Substitutions at the interface between a helical minibinder and an LprI domain protein

The target was a lysozyme inhibitor LprI N-terminal domain-containing protein from Paracoccaceae, possibly a single domain of it: MKNFLLSLGLAVLAMGAQAETKLSQAHVNSMACLENMGQNTSWGQCLGLIFEPCVSLEVASDAHLACLQSEREGWTATMRLLQEDVTEAITVKSAEDLAGILSGWINYVSQKCQAEGDPEGKPRLAAKQLGCQITELVGLSGEYAACLEGRSTADYCVLKE

The starting design was a 63-residue minibinder: MTENEKEKEKLIKKIKELLKKTKNPAVKEYLKFMLNVVEDHDLMPADLKSILKRVEKIVKKKS

In silico complex, binder last:
């Protein structure tokens, strides 16, 4: 009775939570990698993971682009989660400063990643732009993780006591 | 020359060597991508070493 009721309750909640909080494998893996960072490593060790599932696919094929889009979605979710955590952990003044820094970062990434690409190969252009965007998402996520762990010297990273 | 600059140069040279030897087009594009990332960012020496190990694993596994 006890285990049966718990199992039924978990199944119903899991389906609802799965539909609303369905996390990509990329999001799960990115969080795990960033949580394992230490004094001797940083976000760079996570770069090798992000394209490994996609590397066997034909370059710029529909499957390859879909794989890269899924990786970008996962890292975007990770970045947003860490951004919320950082915003809550830093002082109110620093959080206001960070909002301006993020606006600049968004514009920088948009311009940088638009400049990627081969004009003759539109699918290869999309693959390069996605790779560029994912790389910058990994970097920002890693900076946020470092801030939360007290390892960042960035000006915005003024943690509350 | 700093430890970071030494490790970066070592990694860049290794990736370029692998590019010349690798026949698999998907692995070539991965190597080109990783080369650009290593060149564009300041990564810690331990990160550069981790990237090298993973690059070699992927080339070995998929070449």
């Amino acid at each position: 009775m006890k285990n049966f009721l718990l199992s039924l309750g978990l199944a119903v909640l899991a389906m609802g939570a799965q539909a609303e909080t369905k996390l990509s494998q990329a999001h799960v893996n990115s969080m795990a990698c960033l949580e394992n960072m230490g004094q001797n490593t940083s976000w760079g060790q996570c770069l090798g993971l992000i394209f490994e599932p996609c590397v066997s696919l034909e370059v710029a094929s529909d499957a390859h682009l879909a794989c890269l889009q899924s990786e970008r979605e996962g890292w975007t979710a990770t970045m947003r989660l860490l951004q919320e955590d950082v915003t809550e952990a830093i002082t109110v003044k620093s959080a206001e400063d960070l909002a301006g820094i993020l606006s600049g970062w968004i514009n920088y990434v948009s311009q940088k990643c638009q400049a990627e690409g081969d004009p003759e190969g539109k699918p290869r252009l999309a693959a390069k732009q996605l790779g560029c965007q994912i790389t910058e998402l990994v970097g920002l996520s890693g900076e946020y993780a470092a801030c939360l762990e007290g390892r960042s010297t960035a000006d915005y990273c003024v943690l509350k006591e | 020359m700093t430890e970071n600059e030494k490790e970066k140069e070592k990694l860049i040279k290794k990736i370029k060597e692998l590019l010349k030897k690798t026949k698999n087009p998907a692995v070539k594009e991965y190597l080109k991508f990783m080369l650009n990332v290593v060149e564009d960012h300041d990564l810690m020496p331990a990160d550069l070493k981790s990237i090298l190990k993973r690059v070699e694993k992927i080339v070995k596994k998929k070449s």

The site comprised helical stretches of the target around Trp43–Glu52, His64–Leu68, Lys112 and Arg124–Glu136, with loop residues including Cys54–Val59. All structures and outcomes were computed by prediction, and none was measured by assay. Each mutant was compared with the template, the best design up to that point. This was initially the starting design, which could not be placed reliably on the target.

The Pro25→Phe, His41→Trp mutant seemed, in prediction, to bind less strongly than the template. These aromatic residues, in the binder's second helix and the following loop, yielded no dependable pose from which to explain the result.

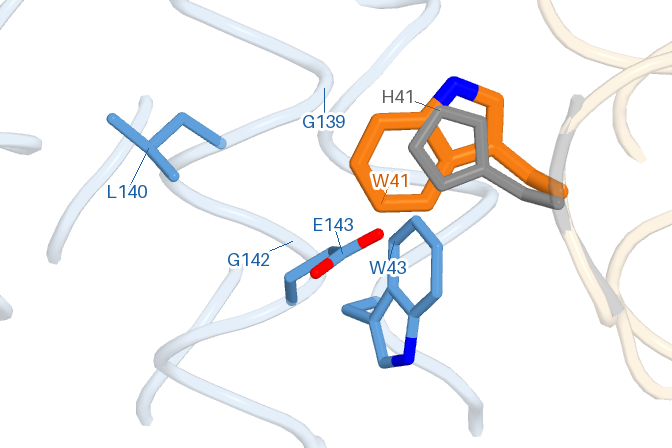
His41→Trp near target Trp43, Leu140 and Glu143, with the old binder laid onto the new pose; in close-ups the old side chain is gray, the new one orange and target residues blue. Throughout, dashed lines are the polar contacts of just the one model drawn; only those that persist from model to model count as bonds in the text.

Set against the template, Ala46→Gly with Asp47→Glu and Ile58→Phe gave inferior predicted binding. All lay in the binder's third helix, which glycine may have destabilized, but the complex remained too uncertain to interpret.

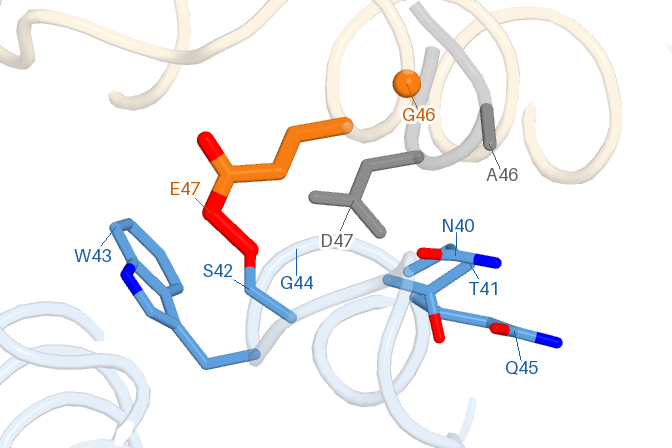
Asp47→Glu and Ala46→Gly beside target Asn40 to Gln45.

The model suggested that Phe33→Leu, Met34→Lys and Arg54→Glu together lowered affinity. They reduced the hydrophobic surface of the second helix and reversed a charge on the third, again without a credible binding mode.

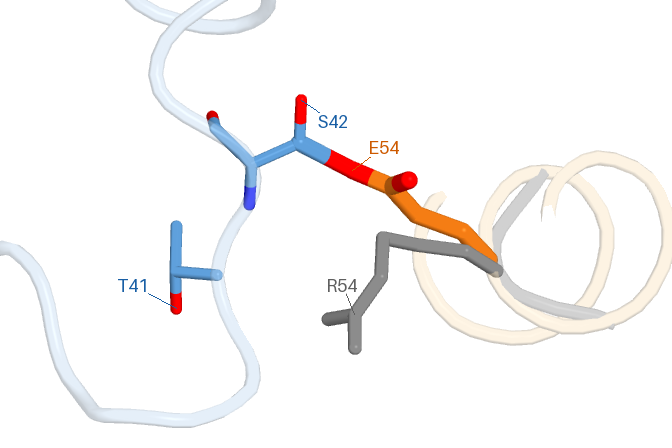
Arg54→Glu near target Thr41 and Ser42, with the old binder laid onto the new pose.

For Glu29→Ile with Ser50→Lys, the prediction was looser binding. Removing an acid from the second helix and adding a base to the third left the binder's position unresolved.

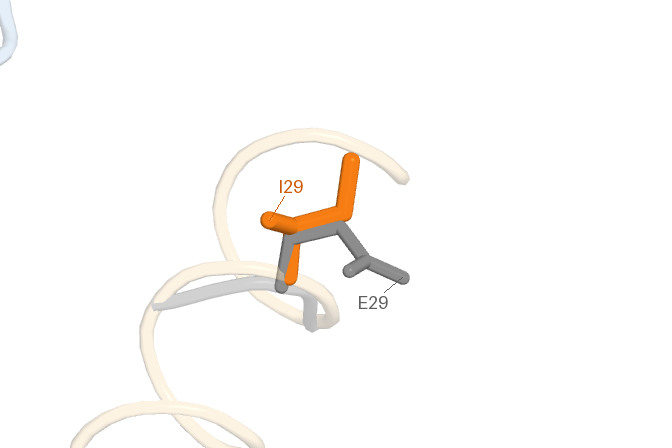
Glu29→Ile, with the old binder laid onto the new pose and no target residue close enough to draw.

The Glu29→Phe, Phe33→Trp, Pro45→Ala mutant appeared in the model to bind far more strongly, and became the template. A defined interface emerged. Binder Phe29 lay against target Val59, His64, Arg124, Ala127 and Lys128. One helical turn away, binder Trp33 met target Phe51, Leu68 and Gly131, and hydrogen-bonded to Thr135 and the Gly131 backbone. Tryptophan has a ring NH that phenylalanine lacks, which plausibly suited this partly polar surface. Binder Ala45 made no persistent contact but may have steadied the third helix. The individual contributions were not separated.

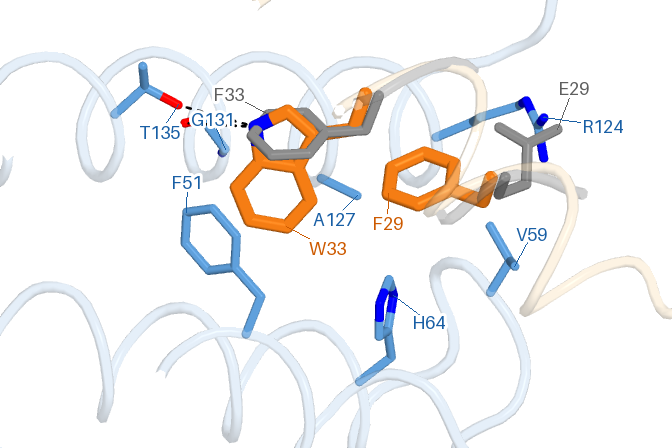
Phe33→Trp and Glu29→Phe among target Phe51, Val59, His64, Arg124, Gly131 and Thr135.

When Phe29→Trp with Lys32→Tyr was compared with this template, its computed binding proved inferior. The larger ring at binder position 29 reached target Leu68 but left Arg124 and Lys128, suggesting a poorer fit. Binder Tyr32 removed a like-charge approach to target Arg124 without forming a lasting contact of its own.

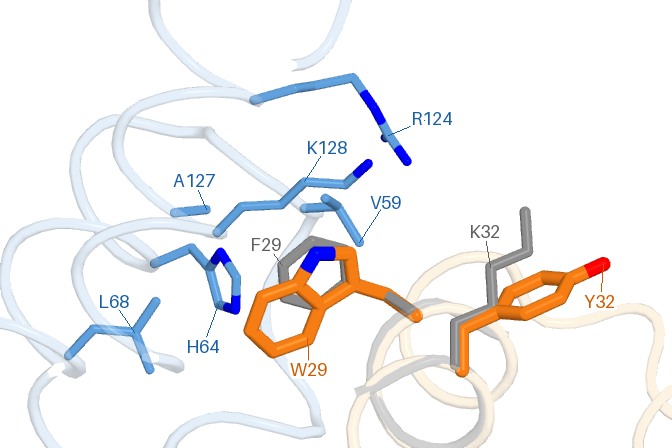
Phe29→Trp and Lys32→Tyr near target Val59, His64, Leu68, Arg124 and Lys128.

According to the model, Pro25→Trp with Leu43→Asn left affinity far lower than before. Binder Trp25 rested on target Val59 and Arg124, where proline had only grazed Val59. In the binder's loop, Asn43 gave up the leucine's contact with target Trp43, and neighbouring Met44 lost target Asn40 and Thr41. Uncompensated losses around the loop may have outweighed the new packing.

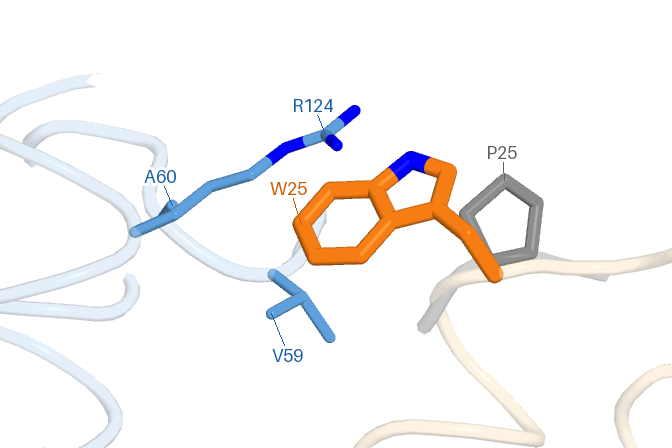
Pro25→Trp near target Val59, Ala60 and Arg124, with the old binder laid onto the new pose.

With Ala26→Phe and Asp47→Tyr, binding was predicted to be much looser, and no reliable pose survived. Binder Ala26 had sat at the edge of target Val55, Leu57 and Val59, while binder Asp47 had lain against target Thr41, Ser42 and Gly44, hydrogen-bonding to Ser42. Aromatic rings may have crowded either location.

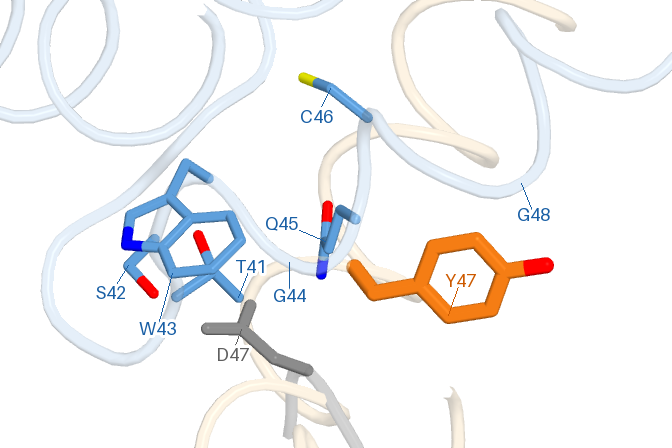
Asp47→Tyr near target Thr41, Ser42 and Gly44, with the mutant laid onto the earlier pose.

The Ala26→Asp, Ser50→Asn mutant seemed to bind more strongly in the prediction, and both substitutions were carried forward. Binder Asp26 packed against target Val59, hydrogen-bonded to its backbone and formed a salt bridge with Arg124. Nearby, binder Tyr30 gained contact with target Val59 and hydrogen bonds to His64 and the Cys54 backbone. Since binder Asn50 only brushed target Gln45, against which serine had packed, the aspartate was the likelier contributor, its short acidic side chain suiting both the loop backbone and the arginine.

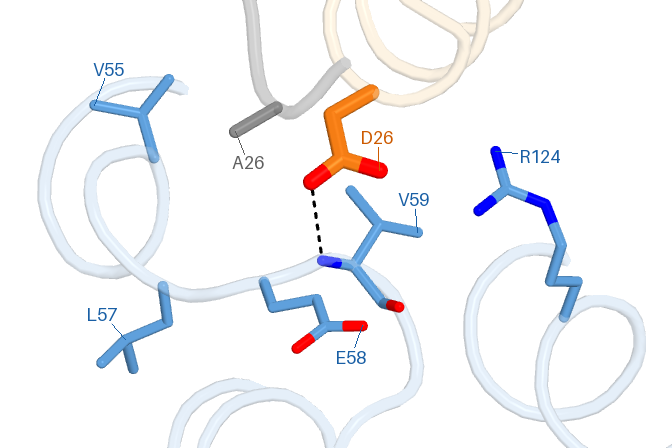
Ala26→Asp beside target Val55, Leu57, Glu58, Val59 and Arg124.

Against the new template, Pro25→Thr with Tyr30→Trp showed inferior modelled binding. Binder Thr25 preserved the backbone hydrogen bond to target Arg124. Binder Trp30 still met target Phe51 and Val55, but lost Val59 and the hydrogen bonds to Cys54 and His64, probably because it lacked the tyrosine hydroxyl. Binder Phe29 and Trp33 also shed some packing.

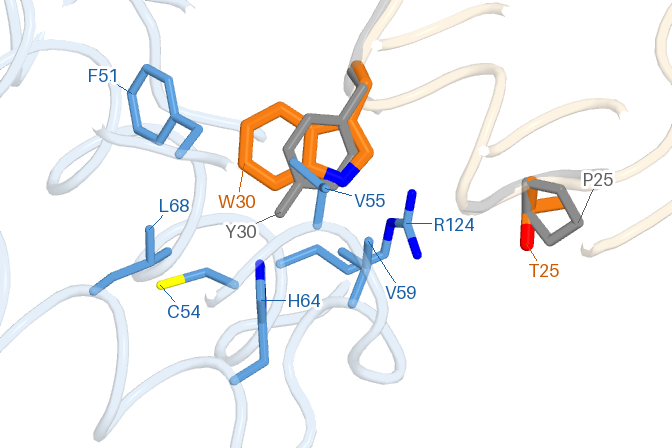
Tyr30→Trp and Pro25→Thr near target Phe51, Cys54, Val55, His64 and Arg124.

The model left affinity about where it was after His41→Lys with Ala46→Gly, so the template was retained. Binder Lys41 stayed against target Trp43 and exchanged the histidine's hydrogen bond to Glu136 for a salt bridge, but came close to the like-charged Lys112. Binder Gly46 gained a backbone hydrogen bond with target Asn40, while binder Trp33 lost its bond to target Gly131. Gains and losses apparently cancelled.

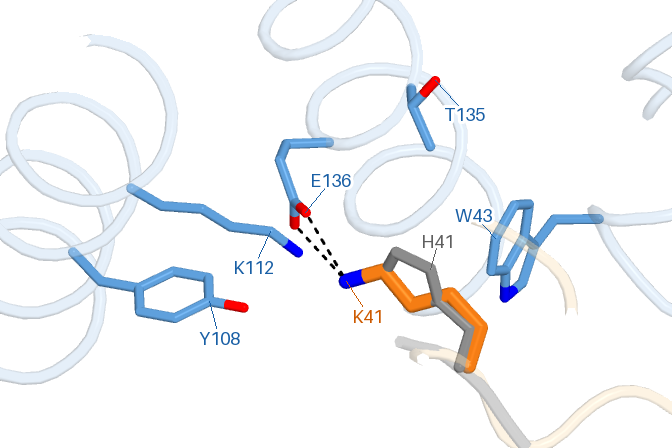
His41→Lys among target Trp43, Tyr108, Lys112, Thr135 and Glu136.

For Lys8→Arg with Leu43→Gly, tighter binding was predicted, and this mutant became the template. Position 8, in the binder's first helix, made no stable contact with either side chain. Binder Gly43 surrendered the packing on target Trp43, but binder Met44 moved from target Asn40 and Thr41 onto Trp43, Gly44 and Leu47. Glycine may have let the loop seat methionine on this more hydrophobic patch, a compensation not seen in the mutant carrying asparagine there.

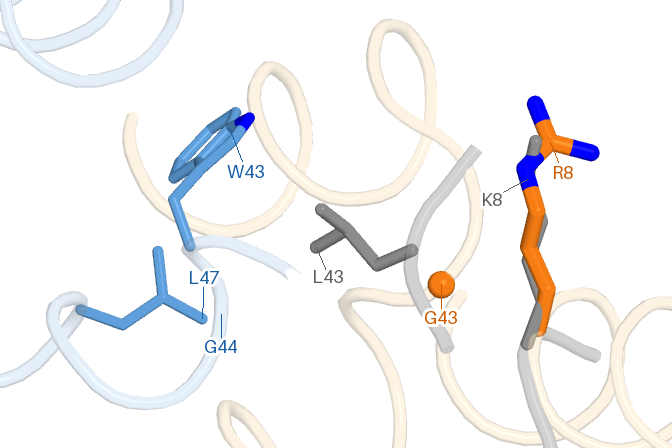
Leu43→Gly and Lys8→Arg, with target Trp43, Gly44 and Leu47.

The His41→Lys, Lys62→Tyr mutant appeared to bind less strongly in the model. Binder Lys41 again lay near both target Glu136 and Lys112, this time without packing on Trp43. At the end of the third helix, binder Lys62 had lain along target Ser56 and Leu57 and hydrogen-bonded to the backbones of Val55 and Leu57; tyrosine held only Val55. Lysine's flexible amine probably suited this loop better, although either substitution could have contributed.

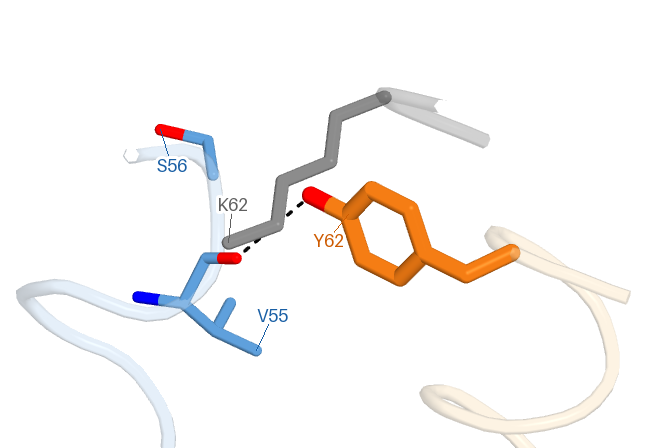
Lys62→Tyr near target Val55 and Ser56, with the old binder laid onto the new pose.

Compared with the template, Asp26→Leu with Phe29→Val and Ile58→Gln had far inferior predicted binding and no trustworthy pose. The substitutions removed the acid paired with target Arg124, shrank the residue spanning target Val59 to Lys128, and put a polar group where isoleucine had met target Val55 and Ser56.

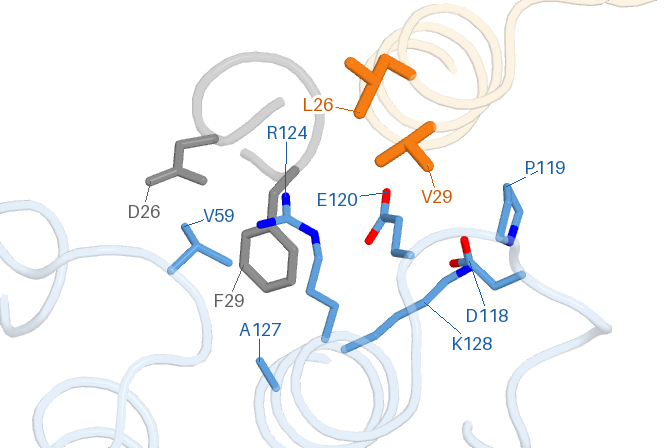
Phe29→Val and Asp26→Leu near target Val59, Arg124, Ala127 and Lys128, with the mutant laid onto the earlier pose.

The model indicated that Asp26→Tyr, Tyr30→Leu and Ile51→Met together left affinity much lower, with the binder's placement uncertain. Tyrosine could not reproduce the salt bridge to target Arg124, nor leucine the hydrogen bond to target His64. Binder Ile51 had rested on target Leu47 and Phe51, and the effect of methionine there could not be distinguished.

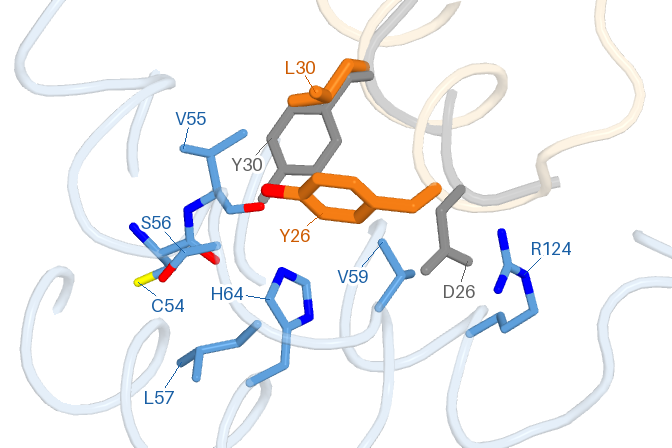
Tyr30→Leu and Asp26→Tyr near target Val55, Val59, His64 and Arg124, with the mutant laid onto the earlier pose.

With Tyr30→Lys, Met44→Phe and Arg54→Val, predicted binding was far looser and the pose again became unreliable. Lysine put a charge where binder Tyr30 had covered target Phe51, Val55 and Val59, which was presumably costly. A rigid ring replaced the pliable methionine against target Trp43, and valine removed a salt bridge with target Glu52.

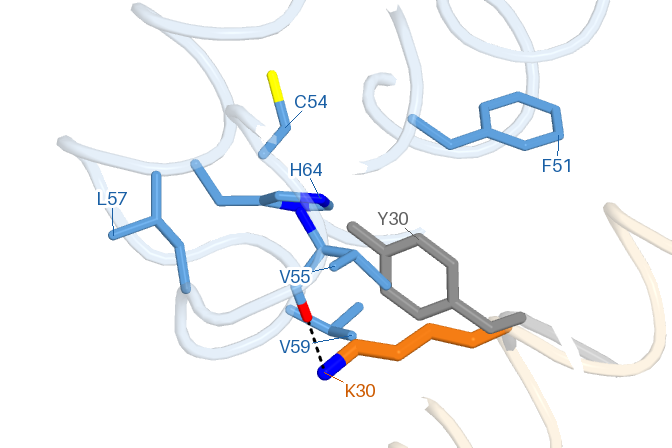
Tyr30→Lys among target Phe51, Val55, Val59 and His64.

The Leu48→Arg, Lys62→Thr mutant seemed to bind far less strongly in the prediction. Neither new residue held a contact. Arginine was probably ill suited to target Leu47 and Phe51, which binder Leu48 had covered, and threonine too short to reach the backbone of target Val55 and Leu57. Binder His41, Met44 and Ile51 also lost packing.

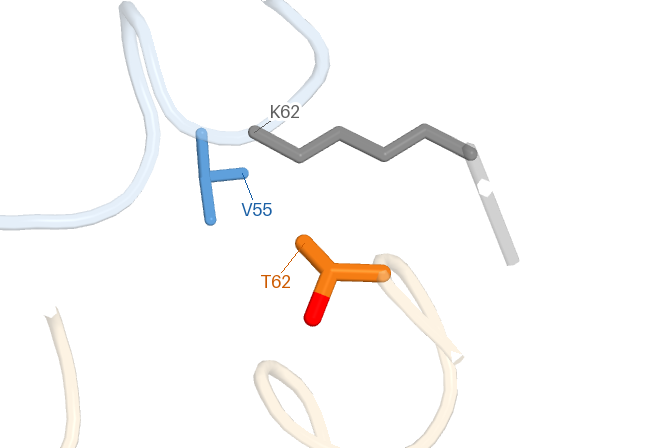
Lys62→Thr near target Val55, with the old binder laid onto the new pose.

Set beside the template, Phe29→Val with Tyr30→Leu gave far inferior computed binding, and no convincing complex was obtained. Both positions stayed hydrophobic, so hydrophobicity alone appeared insufficient. The reach of the rings across target Phe51, Val59 and Ala127, the hydrogen bond to target His64, or both, seemed to be needed.

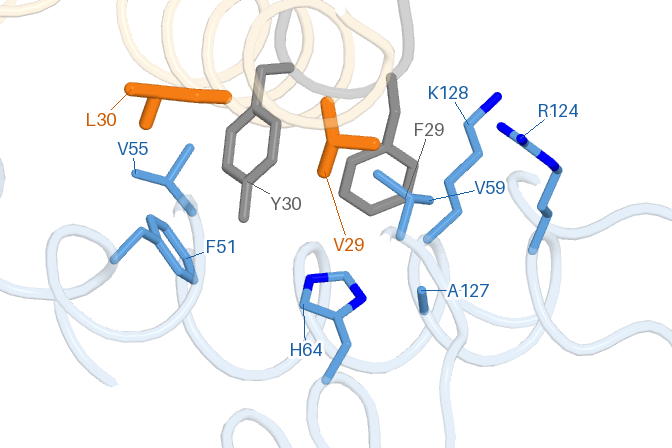
Tyr30→Leu and Phe29→Val near target Phe51, Val59, His64 and Ala127.

The model suggested that Asp26→Asn with Met44→Ser left affinity far lower. Binder Asn26 kept its contacts with target Val59 and hydrogen-bonded to Glu58, but the salt bridge to Arg124 disappeared, as did binder Pro25's backbone bond to that arginine. Binder Ser44 left target Trp43, Gly44 and Leu47 and only skimmed Asn40. The lost charge and the lost packing were both plausible causes.

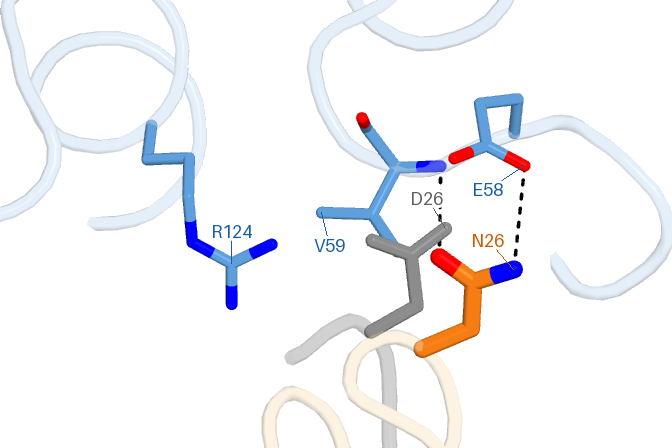
Asp26→Asn beside target Glu58, Val59 and Arg124.

The best design overall carried Lys8→Arg, Ala26→Asp, Glu29→Phe, Phe33→Trp, Leu43→Gly, Pro45→Ala and Ser50→Asn. It had a confidently modelled interface and was predicted to bind far better than the starting design. Its sequence was: MTENEKEREKLIKKIKELLKKTKNPDVKFYLKWMLNVVEDHDGMAADLKNILKRVEKIVKKKS

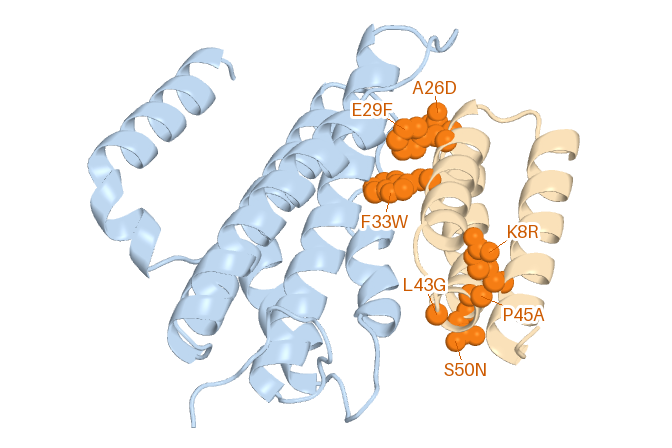
The whole final complex, with the target pale blue, the binder pale orange and side chains that differ from the start as orange spheres.

Taken together, the predictions favored an aromatic face on the binder's second helix: Phe29 against target Val59, His64 and Ala127, Tyr30 covering target Phe51 and Val55 while bonding to His64, and Trp33 reaching target Gly131 and Thr135. Beside these, they favored a short acid at binder position 26 for target Arg124 and the Val59 backbone. Further along, they favored glycine at binder position 43 and aliphatic side chains, Met44, Leu48 and Ile51, over the patch formed by target Trp43, Leu47 and Phe51. Binder Lys62 supplied a long hydrogen-bond donor for the target's Val55–Leu57 loop. Salt bridges from binder Lys32, Asp40 and Arg54 to target Glu120, Lys112 and Glu52, respectively, completed the interface, though their value was not isolated.

The predictions disfavored mutants with tryptophan or smaller aliphatic residues at binder positions 29 and 30, bulky or uncharged replacements for Asp26, polar or charged residues on the hydrophobic patch, and replacements for Lys62. Because substitutions were always made in combination, these preferences for single positions remained inferences.